# Side-chain changes in a minibinder against an archease domain protein

The target was an archease domain-containing protein from unclassified Candidatus Omnitrophota.

Target sequence: MKPYELIDHTADIGIKVYGKDLAELFKNAAFAMFDIIADLSSLKNSVTVDIKKDAPNSEELLVAWLDELLYNFYTKGLIFSQFEIVDLNDSHITAKAFGRHIGENRSRLKTEIKAVTYHELKIENKNNIWQTQLIFDV

Starting binder: RKLSRQERIDVRFDARELLGQLADAAEELGFSVRERLRLEFLFLDRIIEEGNVPASEIPDFIARHGPIVSR

Predicted starting complex, target first:
């Protein structure tokens, strides 16, 4: 009878994200995620992706926003570095993401993010500064 | 054997057509973006482990690793 079993461990990456409003918080979170994934310096954007997501609250909406961007990276090879928020509230986002196909720039890729987690995710407004932690499974 | 980060990246991008077929199949089944991401990551691990995975394995892979659906 085995008294225990080994479990896999992954090194997680945690960040704290800030914004003057919720839109800036969402943009800064997306930028931070791609800055972890790749070297974004001097990349010229050539692709625009329109994103629309709904969720029951702002925390789930943030995860849905980041998940959609991450999905575009993994399925279409798109790296995003600029964002425009068209409409945003606690349950809906309409946005444009500006990026490019990674193509021959694979050497720019740094970290493989497996998932955006809900761990310790809480969007707060403190002293008119919107903020949250984000923990990525890598 | 263990792959370096760059080798893993290369496998992912070399297998993008196959991973796209998995993603399309999962989307047609109504899986959420989050569920499709999870499946793609698991399938990549399978490709790395096996070295070559035919597209014909996609339906069985989804059935085994996907969210519970009526089947």
């Amino acid at each position: 009878m085995k008294p225990y079993e080994l479990i896999d461990h992954t090194a997680d990456i945690g960040i704290k994200v800030y914004g003057k409003d919720l839109a800036e918080l969402f943009k800064n979170a997306a930028f931070a995620m791609f800055d972890i994934i790749a070297d974004l310096s001097s990349l010229k954007n050539s692709v625009t992706v329109d994103i629309k997501k709904d969720a029951p609250n702002s925390e789930e909406l943030l995860v849905a926003w980041l998940d959609e961007l991450l999905y575009n990276f993994y399925t279409k090879g798109l790296i995003f570095s600029q964002f425009e928020i068209v409409d945003l509230n606690d349950s809906h986002i309409t946005a444009k993401a500006f990026g490019r196909h990674i193509g021959e720039n694979r050497s720019r890729l740094k970290t493989e993010i497996k998932a955006v987690t809900y761990h310790e995710l809480k969007i707060e407004n403190k002293n008119n500064i919107w903020q949250t932690q984000l923990i990525f499974d890598v | 054997r263990k792959l370096s980060r760059q080798e893993r990246i290369d496998v992912r991008f070399d297998a993008r057509e196959l991973l796209g077929q998995l993603a399309d199949a999962a989307e047609e089944l109504g899986f959420s973006v989050r569920e499709r991401l999870r499946l793609e990551f698991l399938f990549l691990d399978r490709i790395i482990e096996e070295g070559n995975v035919p597209a014909s394995e996609i339906p069985d892979f989804i059935a085994r690793h996907g969210p519970i659906v009526s089947r």

All structures and binding effects below were predicted by computation, not measured.

## I9V, F13W and A23Y

In the starting binder, I9 lay against target L109, F13 against I102 and R106, and A23 against Y71. Of parent and variant, the parent was predicted to bind far better. The variant could not be placed reliably, so contacts offered no explanation, though the two larger rings may have crowded the interface.

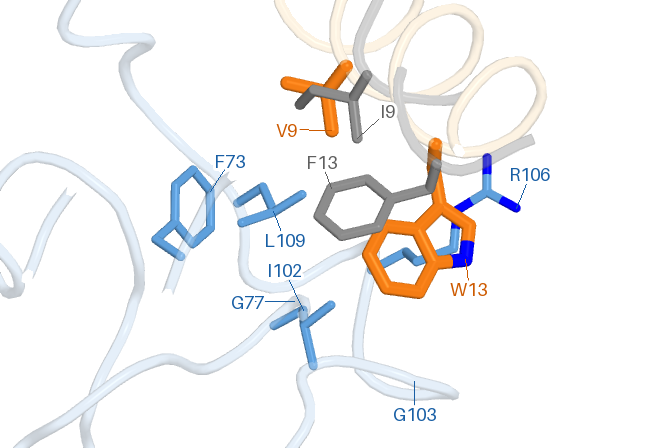
F13W and I9V near target I102, R106 and L109, with old side chains gray, new ones orange and target residues blue. Throughout, dashed lines are the polar contacts of just the one model drawn; some don't hold up in repeat predictions, and the text doesn't count them.

## R12M, E40Y and R64E

Binder R12 touched target Y74 and formed a salt bridge with E112, E40 grazed Y71, Y74 and T75, and R64 had no lasting contact. The variant was predicted to gain a great deal of affinity and became the parent. M12 and Y40 both rested against target Y74, and Y40 hydrogen-bonded to its backbone. Surrounding that ring with uncharged, more hydrophobic groups probably helped, although no change was tested alone.

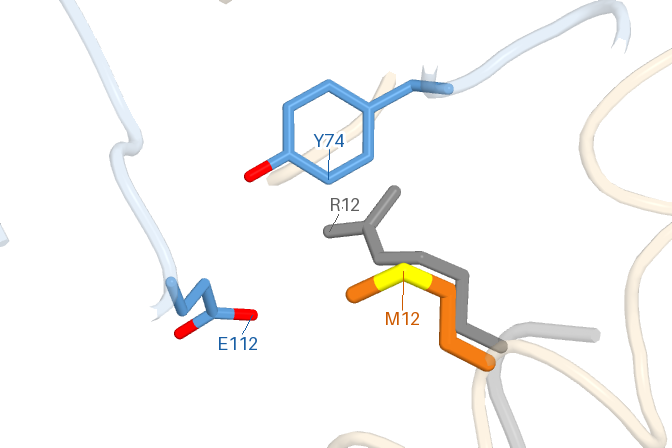
R12M beside target Y74 and E112.

## E27Q, L37M and F41P

Binder E27 brushed target Y71, L37 sat against L70 and Y71, and F41 covered Y74, E112 and K114. The changes strongly disfavored predicted binding. Q27 still brushed Y71 and M37 added Y74, but P41 retained only K114. Proline removed an aromatic surface and may also have distorted the binder's second helix.

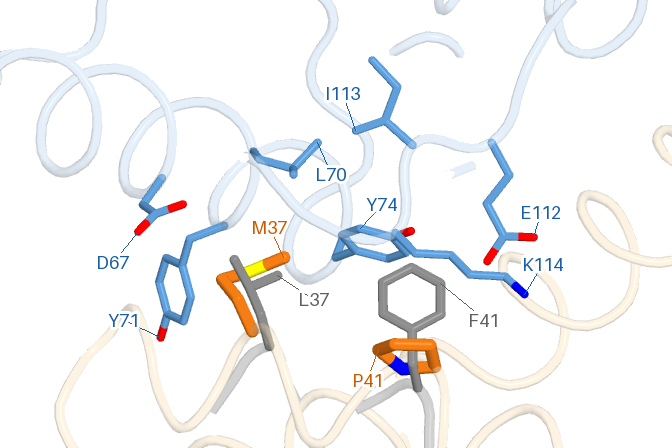
L37M and F41P facing target L70, Y71, Y74, E112 and K114.

## D10K, F13M and R34W

Binder D10 paired with target R106, and F13 touched I102, R106 and L109. Binder R34 formed a salt bridge with target D67 and a hydrogen bond to the V116 backbone. The parent was by far the better predicted binder. No dependable pose emerged, but neither replacement at 10 or 34 could preserve the old salt bridge, a plausible cost.

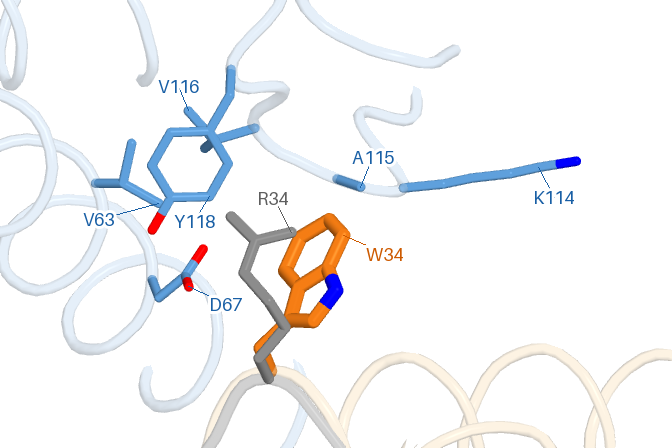
R34W laid onto the parent's pose, near target D67, V116 and Y118.

## D10L, D14S and R36S

Binder D10 and D14 both paired with target R106, while R36 lay along Y71 and hydrogen-bonded to it. The variant was expected to lose affinity. Both salt bridges disappeared, S36 touched Y71 without the hydrogen bond, and binder F13 lost target I102 and L109. Removing both acids may have loosened the first helix's hold.

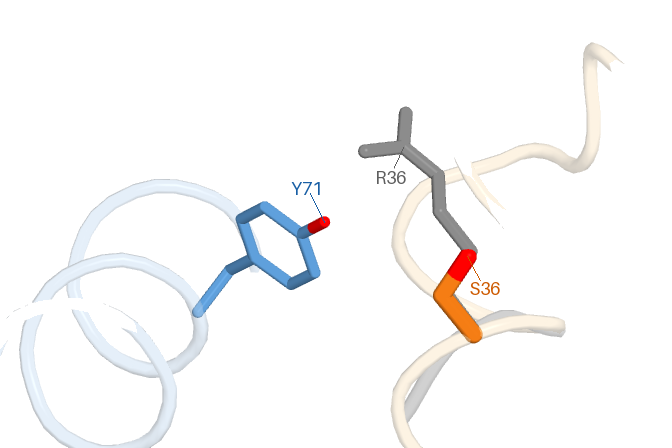
R36S next to target Y71.

## S4T, A23L and Y40F

Binder S4 sat in a loop without a steady partner. A23 touched target Y71 and hydrogen-bonded to it through its own backbone, while Y40 packed against Y74 and bonded to that residue's backbone. The changes were predicted to be neutral and were not kept. L23 reached target Y71 and T75, and F40 stayed on Y74, suggesting that the ring at 40 mattered more than its hydroxyl.

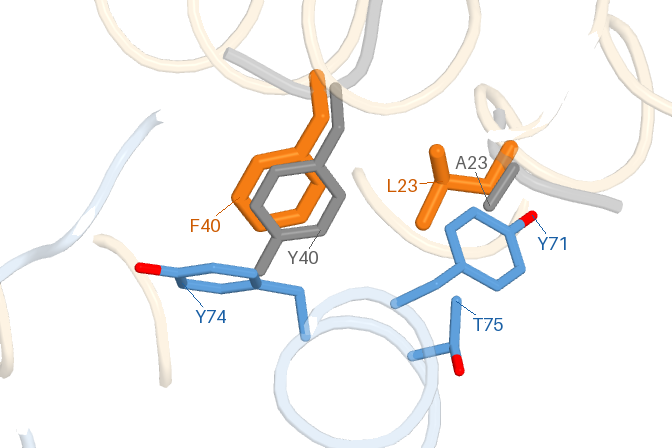
A23L and Y40F with target Y71, Y74 and T75.

## D14F, R34G and R36Y

Binder D14 engaged target R106, R34 held D67 and the V116 backbone, and R36 bonded to Y71. Between the two designs, the prediction heavily favored the parent. The variant's placement was uncertain, so the loss of three charged anchors was only a likely cause.

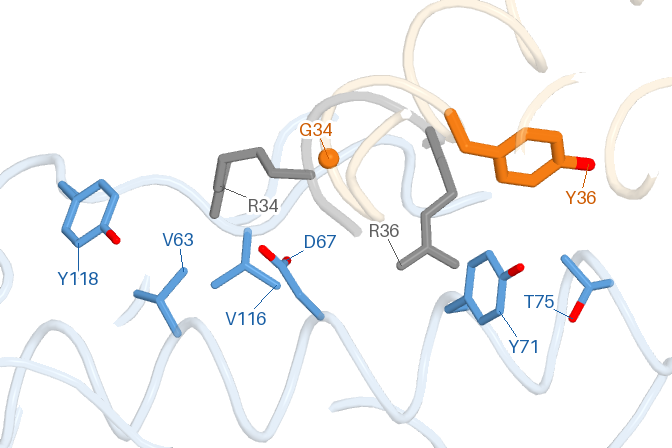
R34G and R36Y near target D67, Y71 and V116.

## G20N

G20, in the binder's first helix, made no consistent target contact. The variant gained predicted affinity and became the parent. N20 rested on target T75 and hydrogen-bonded to its backbone. The amide apparently reached a polar partner that glycine, lacking a side chain, could not.

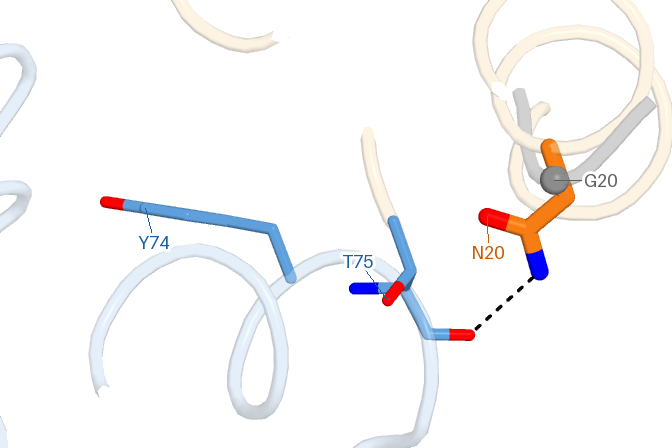
G20N beside target Y74 and T75.

## D10I, R16D and A23N

Binder D10 paired with target R106, R16 skimmed Y74, K76 and G77, and A23 touched Y71. Together the changes weighed heavily against modelled binding. I10 and D16 had no steady contacts, N23 touched T75 instead of Y71, and binder Y40 lost its bond to the Y74 backbone. A polar residue at 23 may have suited the Y71 ring poorly, compounding the lost salt bridge.

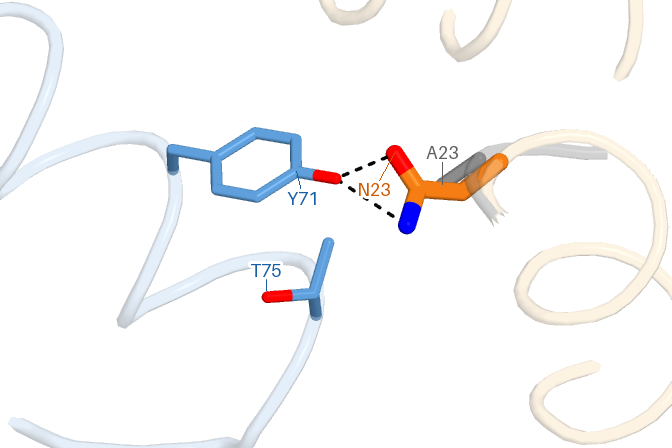
A23N with target Y71 and T75.

## A23N, L37V and Y40K

Binder A23 contacted target Y71, L37 lay against D67, L70 and Y71, and Y40 held Y74. The parent was computed to be much the stronger binder. There was no trustworthy pose to inspect, but the changes plausibly weakened the hydrophobic cover over both target tyrosines.

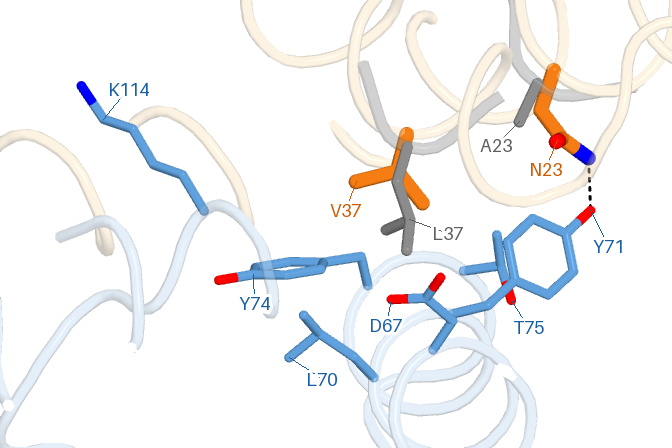
L37V and A23N near target D67, L70, Y71 and Y74.

## I9W, A23L and V33I

Binder I9 touched target L109, A23 touched Y71, and V33 met D67, E68 and Y71. The variant was predicted to bind more tightly, and all three changes were carried forward. W9 spread across target F73, Y74, L109 and E112 and hydrogen-bonded to the K110 backbone, while L23 and I33 kept their predecessors' partners. The indole, with its broad face and NH donor, was the likeliest contributor, though it was not introduced alone.

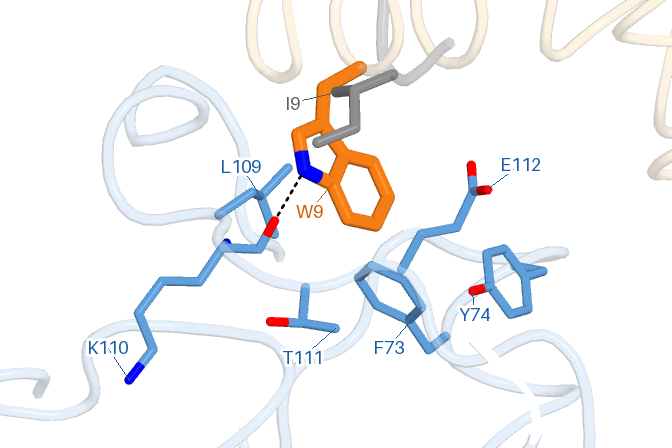
I9W among target F73, Y74, L109, K110 and E112.

## R16E

Binder R16 lightly touched the target stretch from Y74 to G77. Reversing its charge had a neutral influence on predicted binding, and the parent stayed. E16 only grazed T75, so this position seemed peripheral.

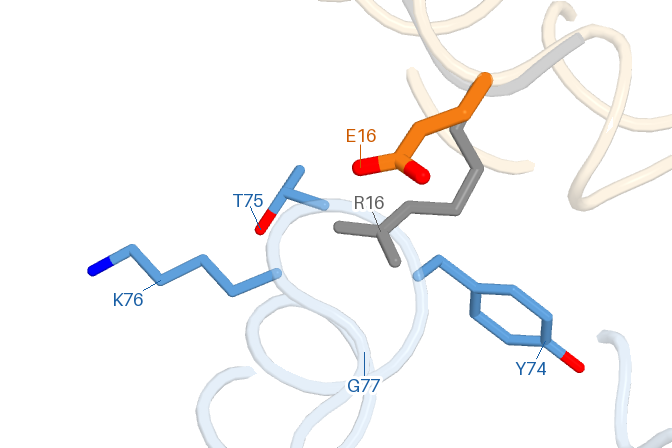
R16E alongside target Y74, T75, K76 and G77.

## W9V, D14E and I33H

Binder W9 covered the patch around target F73 and L109, D14 paired with R106, and I33 met D67, E68 and Y71. The parent was the better predicted binder by a wide margin. V9 reached only R106 and L109, and E14 lost the salt bridge despite keeping the charge. A new hydrogen bond from H33 to target E68 apparently could not compensate.

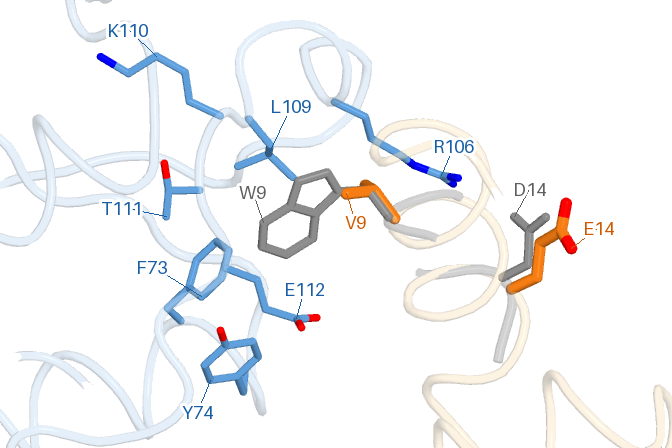
W9V and D14E near target F73, Y74, R106 and L109.

## R5T, L23I and Y40L

Binder R5 lay against target K110 and bonded to its backbone, while L23 touched Y71 and Y40 touched Y74. The variant's expected affinity fell sharply. With no reliable pose, the cause stayed open. Threonine may have been too short to reach K110, or leucine a poor substitute for the ring at 40.

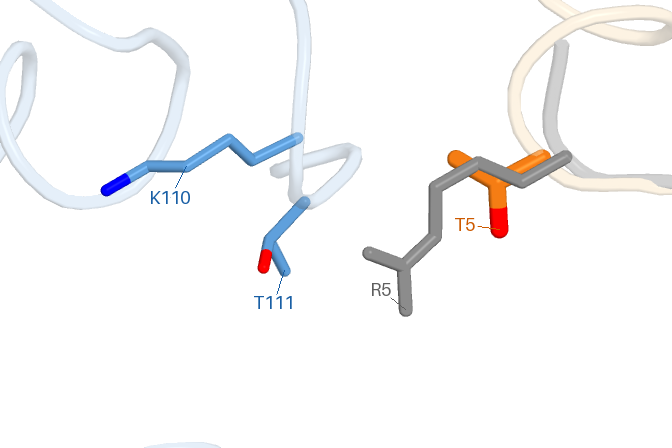
R5T beside target K110 and T111.

## W9D

Binder W9 contacted target F73, Y74, L109, E112 and the K110 backbone. This single change strongly disfavored binding in the model. D9 made no steady contact, the binder shifted, and its R5, Q6 and M12 also lost interactions. A small acid probably could not cover this largely hydrophobic patch and may have been repelled by target E112.

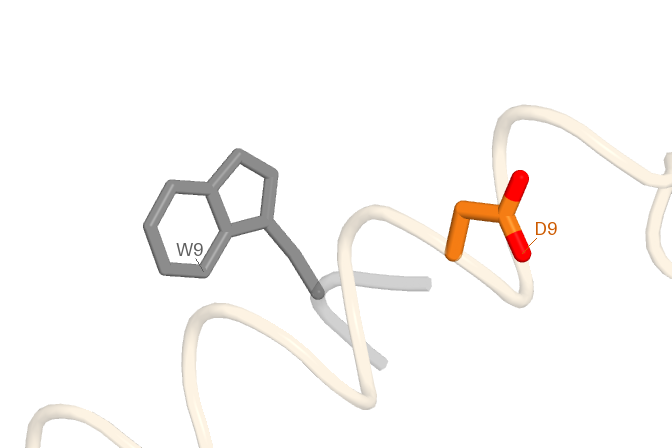
W9D, with the parent binder laid onto the new pose.

## D10S, R16Q and R34K

Binder D10 paired with target R106, R16 skimmed Y74 through G77, and R34 held D67 and the V116 backbone. Neither design was clearly the better predicted binder, so the parent remained. K34 preserved both interactions, S10 lost its salt bridge, and Q16 bonded to the Y74 backbone. Lysine seemed an adequate stand-in, and the loss at 10 was either cheap or offset.

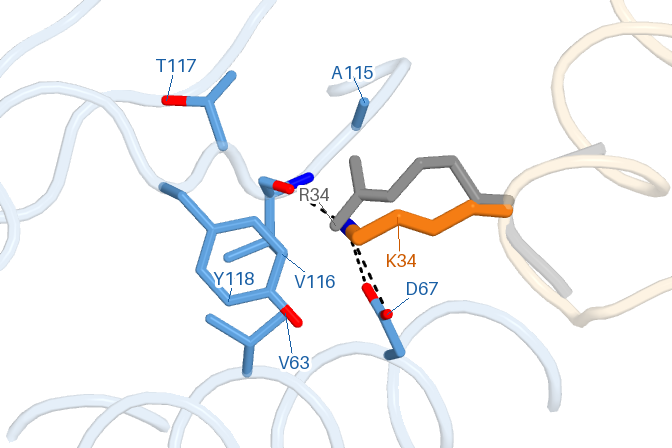
R34K near target D67, V116 and Y118.

## D14Y, R34W and L37F

Binder D14 and R34 formed salt bridges with target R106 and D67, respectively, and L37 nestled against L70, Y71 and Y74. The variant was predicted to lose affinity. Y14 merely brushed R106, W34 traded D67 and V116 for A115, and F37 lost Y74. Aromatic bulk apparently did not replace matched charges.

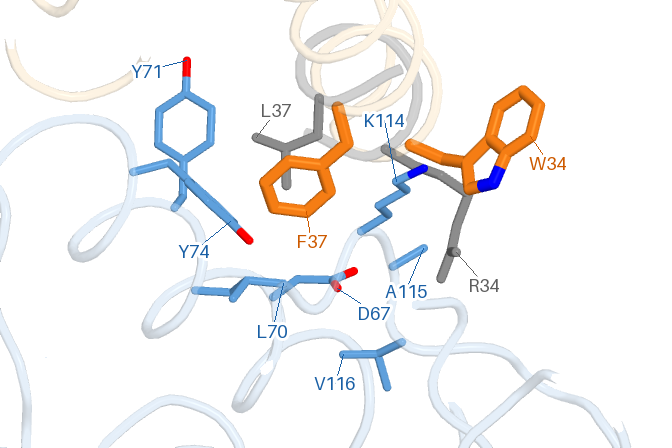
L37F and R34W with target D67, L70, Y71 and A115.

## R8Q

Binder R8 lay against target E112 in a salt bridge, but also sat near the positively charged K114. The change disfavored predicted binding. Q8 had no lasting contact, and binder M12 lost E112 too. Pairing with E112 probably outweighed any repulsion from K114.

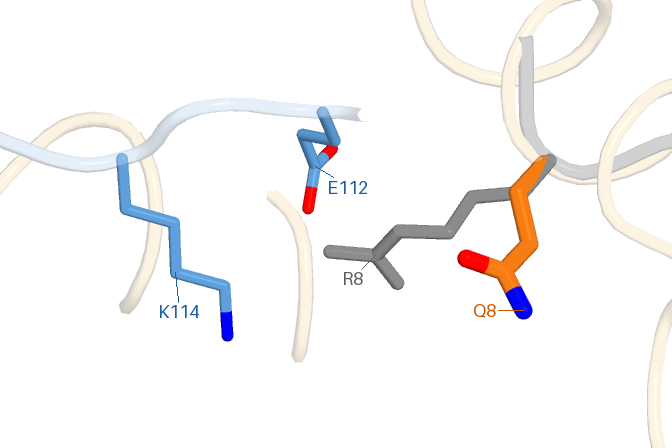
R8Q beside target E112 and K114.

## The final design and what the target wants

The best design carried I9W, R12M, G20N, A23L, V33I, E40Y and R64E. It was predicted to bind far better than the start, with a confidently modelled interface.

Final binder: RKLSRQERWDVMFDARELLNQLLDAAEELGFSIRERLRLYFLFLDRIIEEGNVPASEIPDFIAEHGPIVSR

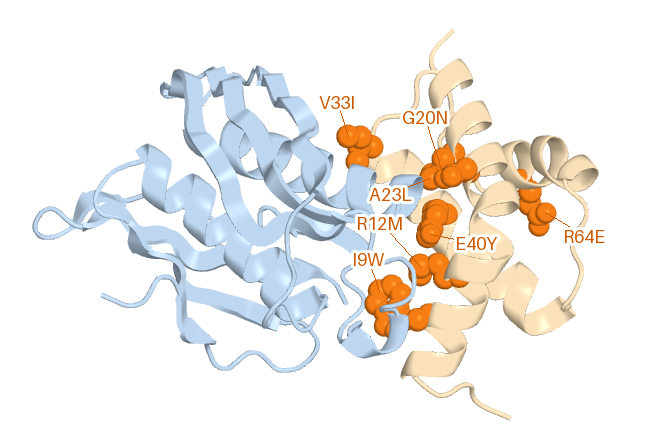
The final complex, with the target pale blue, the binder pale orange and side chains that differ from the start as orange spheres.

The predictions favored broad hydrophobic cover: tryptophan at binder position 9 and phenylalanine at 13 near target F73 and L109, methionine at 12 and aromatic rings at 40 and 41 around Y74, and aliphatic residues at 23, 33 and 37 against Y71.

Around that core, they favored arginine at 8 for target E112, aspartate at 14 for R106, and arginine or lysine at 34 for D67. Asparagine at 20 added a hydrogen bond to the target T75 backbone, alongside those from binder R5 and R36. Position 16 was tolerant.

They disfavored a small residue at 9, proline at 41, nonaromatic residues at 40, asparagine at 23, and removing several polar anchors together. Only positions 8, 9, 16 and 20 were changed alone, so the other preferences were inferred from combined changes.